The target is the chemotaxis protein CheY from Thermodesulfobacteriota, a response regulator of the kind bacteria use to steer their swimming.

Target sequence: MTALAKKIRLLLVDDEDGYLEVLSKRLNKRNLNVTAINNGAEAIQALRKNDYDVAVVDLKMEDMDGIEVLKIFKKMDPSLEVIILTGHGSEQAAREGINMGAFDYLTKPCDLKVLLERIEAAMQAKN

Starting design, a minibinder of 63 residues: MNLKRISSADRDALMRRLYRNYLRIYRRLKREGSEEAARLMDELFEATEAELDALEALPAADQ

Backbone model:
């Protein structure tokens, strides 16, 4: 099982439930192990309980700013690579995310192939 | 296939429209919460995934 020896453990955080559900279904079909969480507070609890390889975090959520989630994630696990994926792209938000340790910043809609490529690149950056 | 003029920008616009329509229906069905709404939700997921896959599989240039 060389191609499927270990699935990427992806933490997906987005407060739009419908987007979260359809994106997680599509990513799981591409052989990822997706944990989908719809708010920042529960995402932090998930990282306390389990290990993840990559996180994909929406920038604007009702309970927490995605930049704040990024900062907390990097404090809890510096090896966790975080991709910001949001419908509210701006150069300032992108720069702030990268400056706070995000691996990448992507805007919705994002082609699934592109998202997978960035997730795989983030995995390679961990090694 | 009659899709040889689709640009990346047009593909993104179609994808945004698809997600917008999907989310509108999703939210309505979620609020309803009935057994019938749950069955329709499964159909919505399947159709949306198929449409996204089809859109993302289109060649960026004429064949």
């Amino acid at each position: 099982m060389t191609a499927l020896a270990k699935k990427i453990r992806l933490l997906l955080v987005d407060d739009e439930d419908g987007y979260l559900e359809v994106l997680s279904k599509r990513l799981n079909k591409r052989n990822l192990n997706v944990t989908a969480i719809n708010n920042g507070a529960e995402a932090i609890q998930a990282l306390r309980k389990n290990d993840y390889d990559v996180a994909v975090v929406d920038l604007k959520m009702e309970d927490m700013d995605g930049i704040e989630v990024l900062k907390i994630f990097k404090k809890m696990d510096p090896s966790l690579e975080v991709i910001i994926l949001t419908g509210h792209g701006s150069e300032q938000a992108a720069r702030e995310g990268i400056n706070m340790g995000a691996f990448d910043y992507l805007t919705k809609p994002c082609d699934l192939k592109v998202l997978l490529e960035r997730i795989e690149a983030a995995m390679q950056a961990k090694n | 296939m009659n899709l040889k003029r689709i640009s990346s920008a047009d593909r993104d616009a179609l994808m945004r429209r698809l997600y917008r329509n999907y989310l509108r229906i999703y939210r309505r069905l979620k609020r309803e919460g009935s057994e019938e709404a749950a069955r329709l939700m499964d159909e919505l997921f399947e159709a949306t995934e198929a449409e996204l896959d089809a859109l993302e599989a289109l060649p960026a240039a004429d064949q």

The site is a helix and its neighboring loops. Along the target, acidic E16, D17 and E21 give way to basic K25, R26, K29 and R30, with G18, Y19 and V22 offering uncharged surface and P109, D111 and L112 lying nearby. The binder meets this site with two helices.

All structures and binding outcomes here come from computer prediction, and none has been measured. Each step is compared with the template, meaning the best design so far, and substitutions are carried forward only when a variant becomes the new template.

## Step 1: position 52

Q: What does L to D at position 52 do?

A: Computed binding goes down sharply. In the template, L52 on helix 2 rests against target R26, while the variant has no reliable placement. Aspartate could in principle pair with arginine, so the result suggests that this spot needs nonpolar contact with the arginine's long stem.

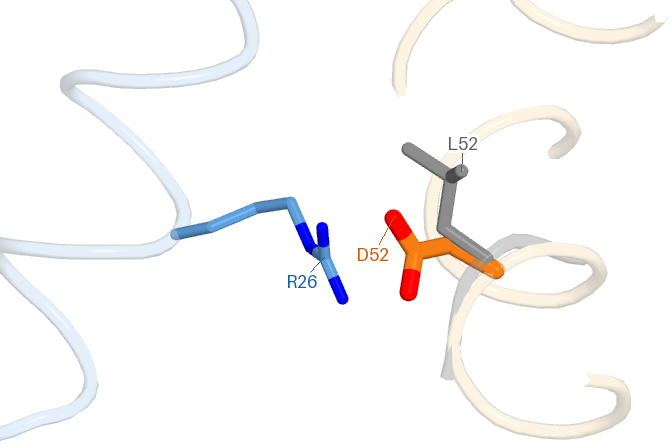
L to D at position 52, laid onto the template's pose, with the old side chain gray, the new one orange and target R26 blue. The close-ups each come from a single predicted structure, whose polar contacts are dashed; the text counts only contacts that most of the models share.

## Step 2: position 26

Q: How does Y to S at position 26 fare?

A: It is a predicted gain and becomes the template. Y26 on helix 1 lies against target D17, G18 and E21 and hydrogen bonds to E21, which serine only grazes. Binder Y22 lets go of target G18, while binder Y19 picks up target G18 and V22. Removing the bulky ring may let its neighbors settle better.

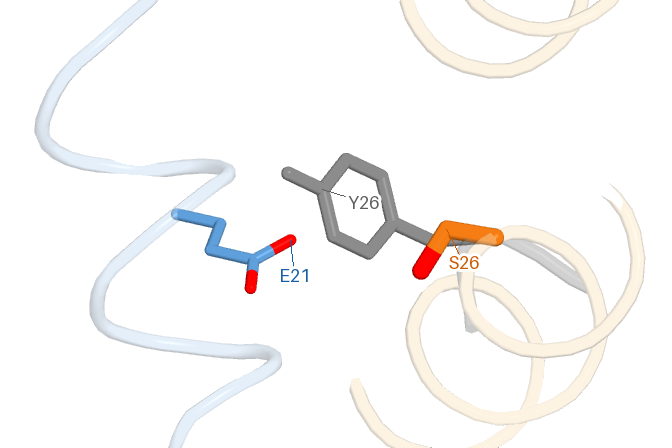
Y to S at position 26 near target E21, with the old binder laid onto the new pose.

## Step 3: position 45

Q: What follows from F to V at position 45?

A: The variant is expected to be a much weaker binder. F45 on helix 2 presses against target K25 and R26, and with valine no convincing complex forms. The short, branched side chain probably cannot cover the same surface.

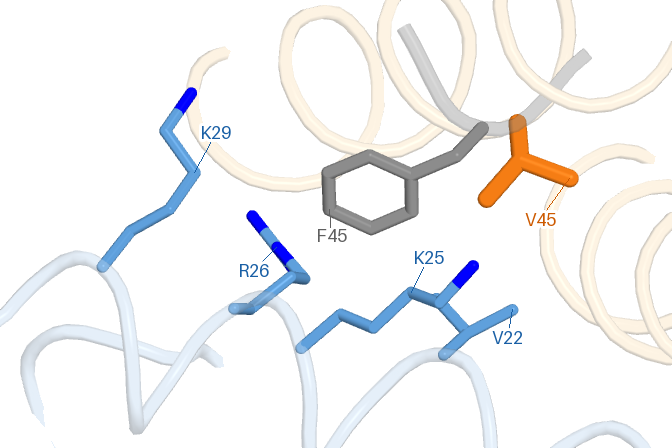
F to V at position 45 on the template's pose, with target V22, K25, R26 and K29.

## Step 4: position 19

Q: What about Y to S at position 19?

A: The predicted effect is negative. Binder Y19, on helix 1, touches target G18, Y19 and V22. Serine keeps G18 and V22 but misses the target's tyrosine, and binder T48 also leaves V22. A new salt bridge from binder R16 to target E16 apparently does not compensate.

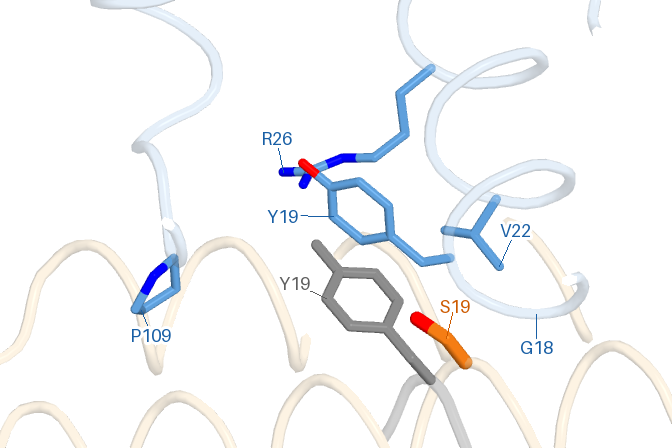
Y to S at position 19, with target G18, Y19, V22, R26 and P109.

## Step 5: position 11

Q: How does the design respond to R to Y at position 11?

A: The result is a large predicted loss. R11 on helix 1 only brushes target D111, yet the tyrosine variant cannot be placed with confidence. So faint a contact explains little, although attraction between the opposite charges may matter.

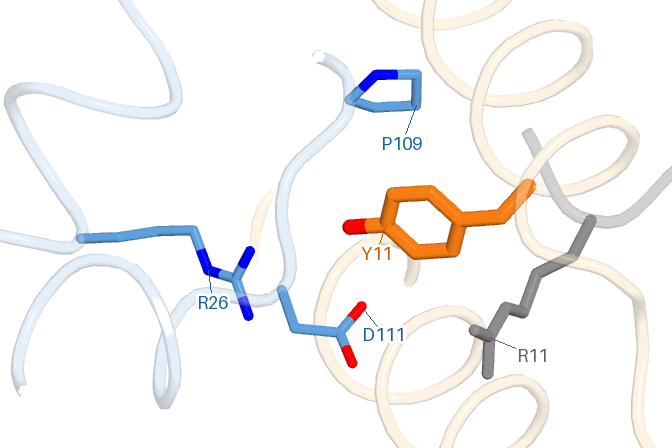
R to Y at position 11 on the template's pose, with target R26, P109 and D111.

## Step 6: positions 23 and 56

Q: What happens with L to Q at position 23 and E to T at position 56?

A: The variant is predicted to bind far more weakly. Binder L23 on helix 1 covers target D17 and G18, while E56 on helix 2 forms a salt bridge with target R26 and a hydrogen bond to the backbone of target L112. No dependable pose remains, and neither substitution can be blamed alone.

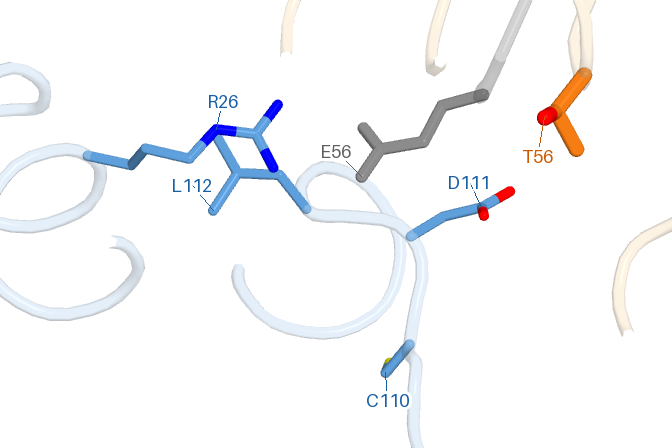
E to T at position 56 on the template's pose, with target R26, C110, D111 and L112.

## Step 7: position 19

Q: What is the effect of Y to L at position 19?

A: Computed binding goes down steeply. Leucine still reaches target Y19 and V22 but loses G18, a small difference for so large a drop. Since serine also falls short, though by less, the position seems to suit tyrosine's particular shape more than greasiness in general.

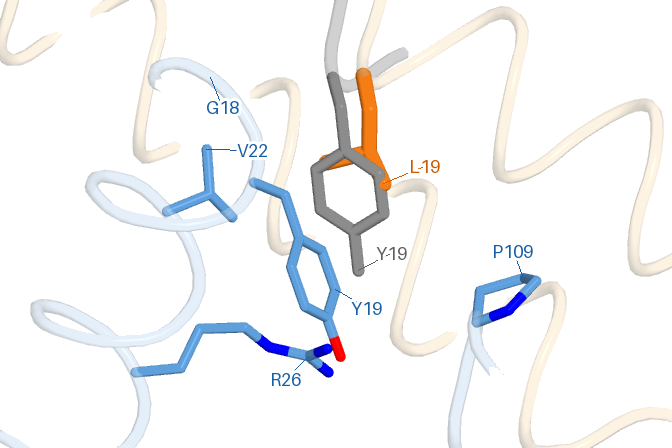
Y to L at position 19, with target G18, Y19, V22, R26 and P109.

## Step 8: position 60

Q: What does A to L at position 60 do?

A: The variant is predicted to bind more tightly, and L60 joins S26 in the template. The position lies in a binder loop, where neither alanine nor leucine keeps a steady hold on the target, so the contacts do not explain the result.

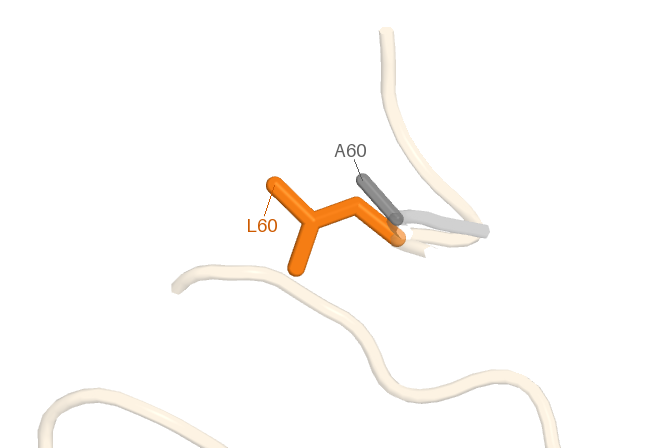
A to L at position 60, with no target residue close enough to draw.

## Step 9: positions 23 and 56

Q: How do L to F at position 23 and E to R at position 56 fare together?

A: Their predicted effect is strongly negative. The binder no longer finds a well-defined position. Arginine puts a positive charge where E56 pairs with target R26, and phenylalanine adds bulk where L23 meets target D17 and G18. Repulsion, crowding or both could be responsible.

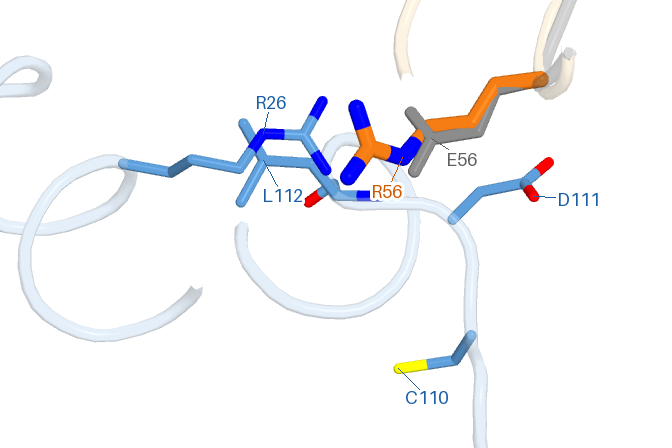
E to R at position 56 on the template's pose, with target R26, C110, D111 and L112.

## Step 10: positions 45 and 46

Q: What comes of F to Q at position 45 with E to R at position 46?

A: This is a predicted loss. Glutamine hydrogen bonds to target E21 and K25 and touches V22, but gives up the ring's packing against K25 and R26. Next to it on helix 2, arginine loses the salt bridge that E46 makes with target K29. The new polar bonds seem not to repay the combined cost.

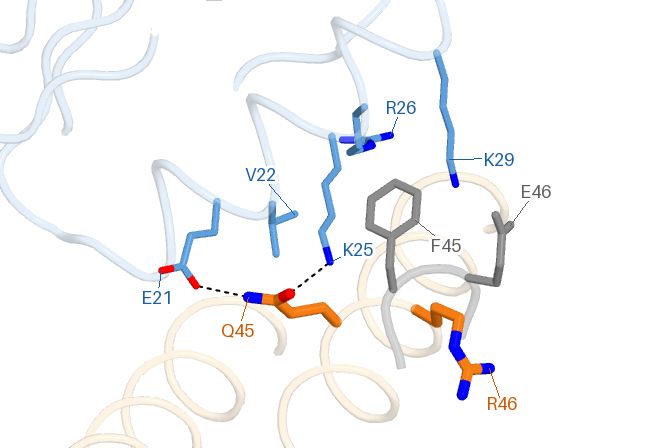
F to Q at position 45 and E to R at position 46, with target E21, V22, K25, R26 and K29.

## Step 11: position 11

Q: What about R to S at position 11?

A: A much weaker binder is expected. In this template R11 forms a salt bridge with target D111, and with serine the placement becomes uncertain. Both a large and a small neutral replacement fare badly, which points to a role for the positive charge.

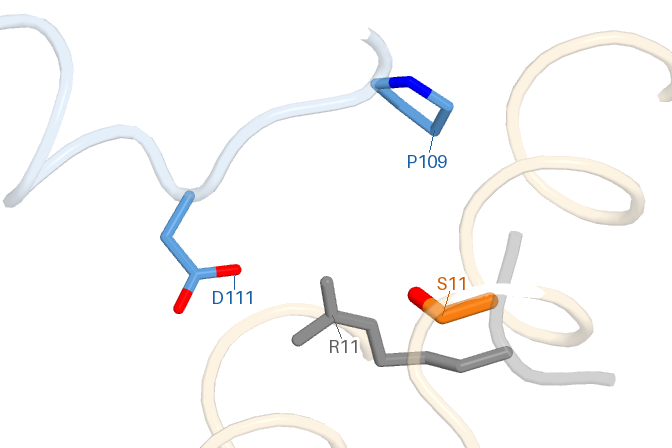
R to S at position 11 on the template's pose, with target P109 and D111.

## Step 12: position 22

Q: What follows from Y to L at position 22?

A: Computed binding goes down a long way. Y22 on helix 1 sits against target V22 and hydrogen bonds to K25, whereas leucine touches G18 and V22 but has no hydroxyl to offer. The binder shifts, and its R27 and K30 lose salt bridges to target D17 and E21. Tyrosine may help keep this helix aligned.

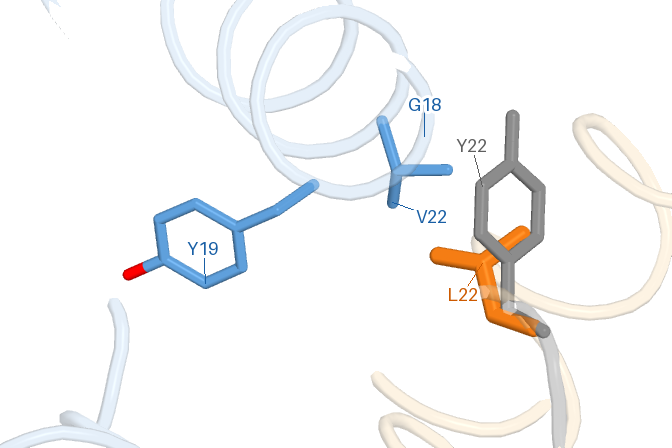
Y to L at position 22 near target G18, Y19 and V22, with the old binder laid onto the new pose.

## Step 13: position 46

Q: What is the effect of E to D at position 46?

A: Predicted binding is essentially unchanged, and the template keeps E46. The shorter aspartate loses the salt bridge to target K29, suggesting that this pairing contributes little.

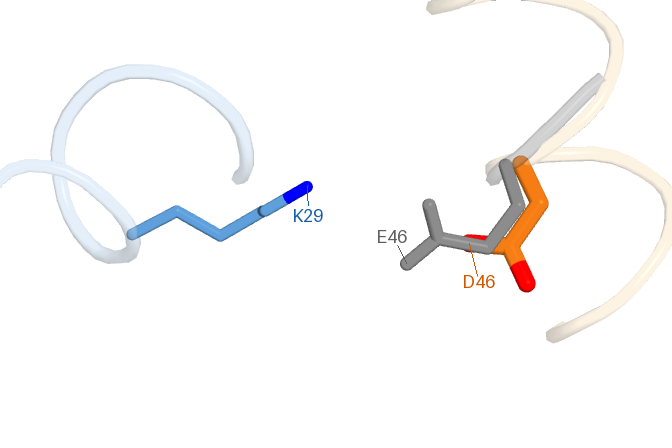
E to D at position 46, with target K29.

## Step 14: positions 23 and 41

Q: What happens with L to D at position 23 and M to I at position 41?

A: Computed binding goes up, and both substitutions enter the template. Where leucine simply leans on target D17 and G18, aspartate hydrogen bonds to the G18 backbone, despite the like charge of D17 nearby. Position 41 on helix 2 only skims target K25, before and after. Binder Y22 gains a hydrogen bond to target E21, and binder F45 reaches target V22. The backbone bond is a plausible contributor, but neither substitution is tested alone.

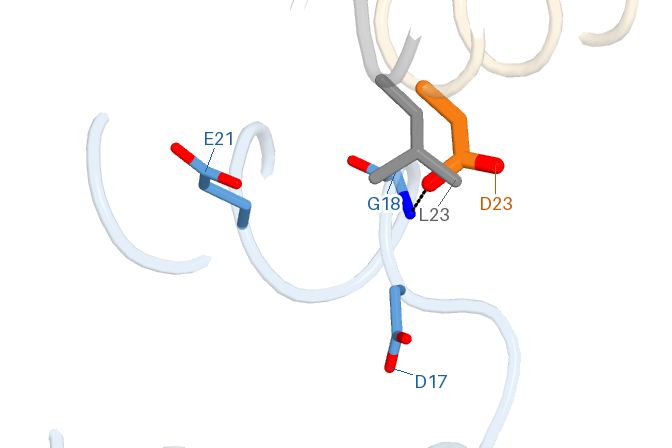
L to D at position 23, with target D17, G18 and E21.

## Step 15: position 56

Q: How does E to K at position 56 fare?

A: The variant is predicted to bind more weakly. Lysine still touches target D111 and removes the like-charge pairing there, but forfeits the links to target R26 and the L112 backbone. Binder R11 also loses its salt bridge with D111. Glutamate's bonds appear to outweigh the cost of its acidic neighbor.

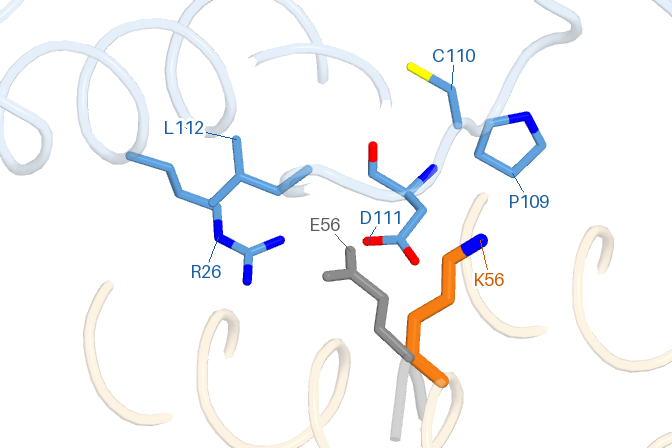
E to K at position 56, with target R26, P109, C110, D111 and L112.

## Step 16: positions 27 and 49

Q: What do R to H at position 27 and E to A at position 49 do?

A: They bring a large predicted loss. In the template, R27 on helix 1 pairs with target D17, and E49 on helix 2 with target K29 and R30. The variant has no trustworthy pose, perhaps because charge pairs vanish at both ends of the target helix, though their separate shares are unknown.

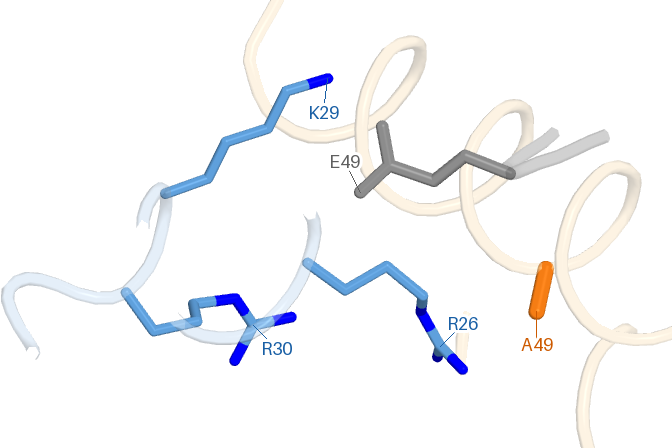
E to A at position 49, with target R26, K29 and R30.

## Step 17: positions 30 and 49

Q: What comes of K to Y at position 30 with E to Y at position 49?

A: The predicted effect is heavily negative. Bulky neutral rings replace K30 on helix 1, the partner of target E21, and E49, the partner of target K29 and R30. No clear binding arrangement emerges. Lost charge or added bulk at either position could account for it.

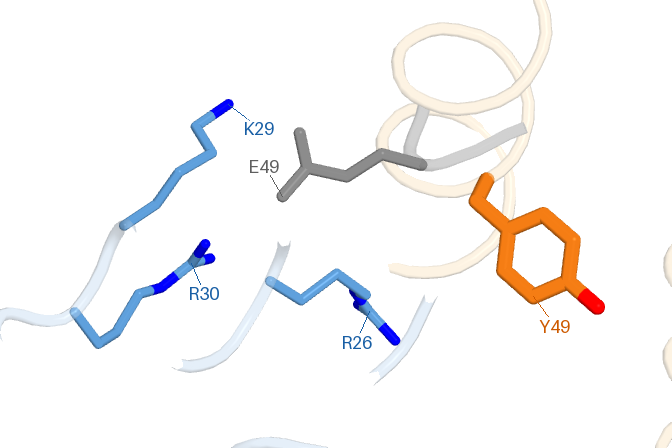
E to Y at position 49 on the template's pose, with target R26, K29 and R30.

## Step 18: positions 12 and 23

Q: How does the design respond to D to Q at position 12 and D to G at position 23?

A: It is expected to be a far weaker binder. On helix 1, D12 rests on target P109 and D23 bonds to the backbone of target G18, but the variant cannot be positioned reliably. Glycine removes the bonding side chain and may loosen the helix, though glutamine could also contribute.

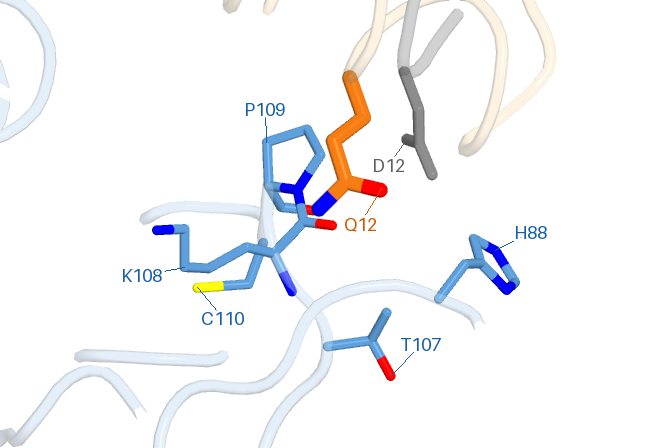
D to Q at position 12 on the template's pose, with target H88, T107, K108, P109 and C110.

## Step 19: position 45

Q: What does F to W at position 45 do?

A: Computed binding goes down sharply. Tryptophan retains target V22, K25 and R26 but loses K29. Binder E46, T48 and E49 also give up, respectively, a salt bridge with K29 and packing against V22 and R26. The larger ring probably disturbs how helix 2 sits.

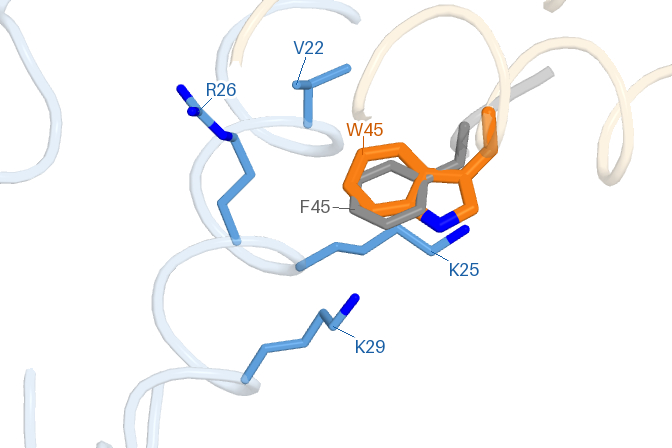
F to W at position 45, with target V22, K25, R26 and K29.

## The resulting design

The best design of the series is the template from step 14: MNLKRISSADRDALMRRLYRNYDRISRRLKREGSEEAARLIDELFEATEAELDALEALPLADQ

It carries Y to S at position 26, A to L at position 60, L to D at position 23 and M to I at position 41. It is predicted to bind far more tightly than the start, and its interface is modelled with confidence.

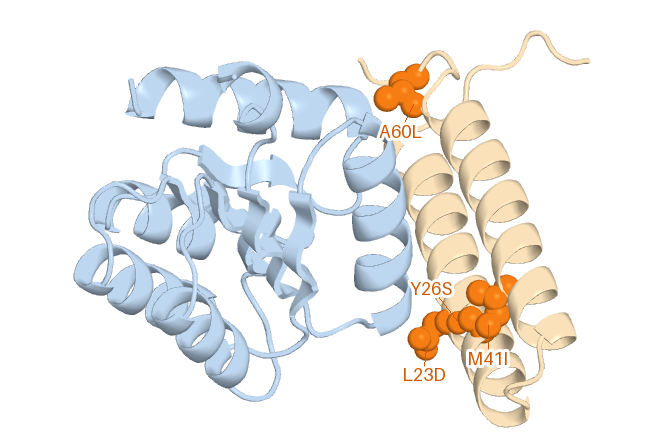
The whole final complex, with the target pale blue, the binder pale orange and the side chains that differ from the start as orange spheres.

## What this target wants

The predictions favor a center of well-fitted aromatic and nonpolar side chains: binder Y19, Y22 and F45 around target V22, and binder L52 against target R26. Binder D12, M15 and R16 extend the interface over target P109.

Around that center, they favor complementary charges. Binder R11, R27 and K30 face target D111, D17 and E21, while binder E49, D53 and E56 meet the basic patch of target R26, K29 and R30. Single substitutions support R11 and E56, whereas the case for the others rests on paired substitutions or contacts alone. Small serine is preferred to tyrosine at binder position 26, and aspartate at 23, tested together with isoleucine at 41, suits the backbone of target G18.

They argue against leucine in place of either central tyrosine, a smaller or larger side chain at 45, aspartate at 52, a neutral residue at 11 and a positive charge at 56.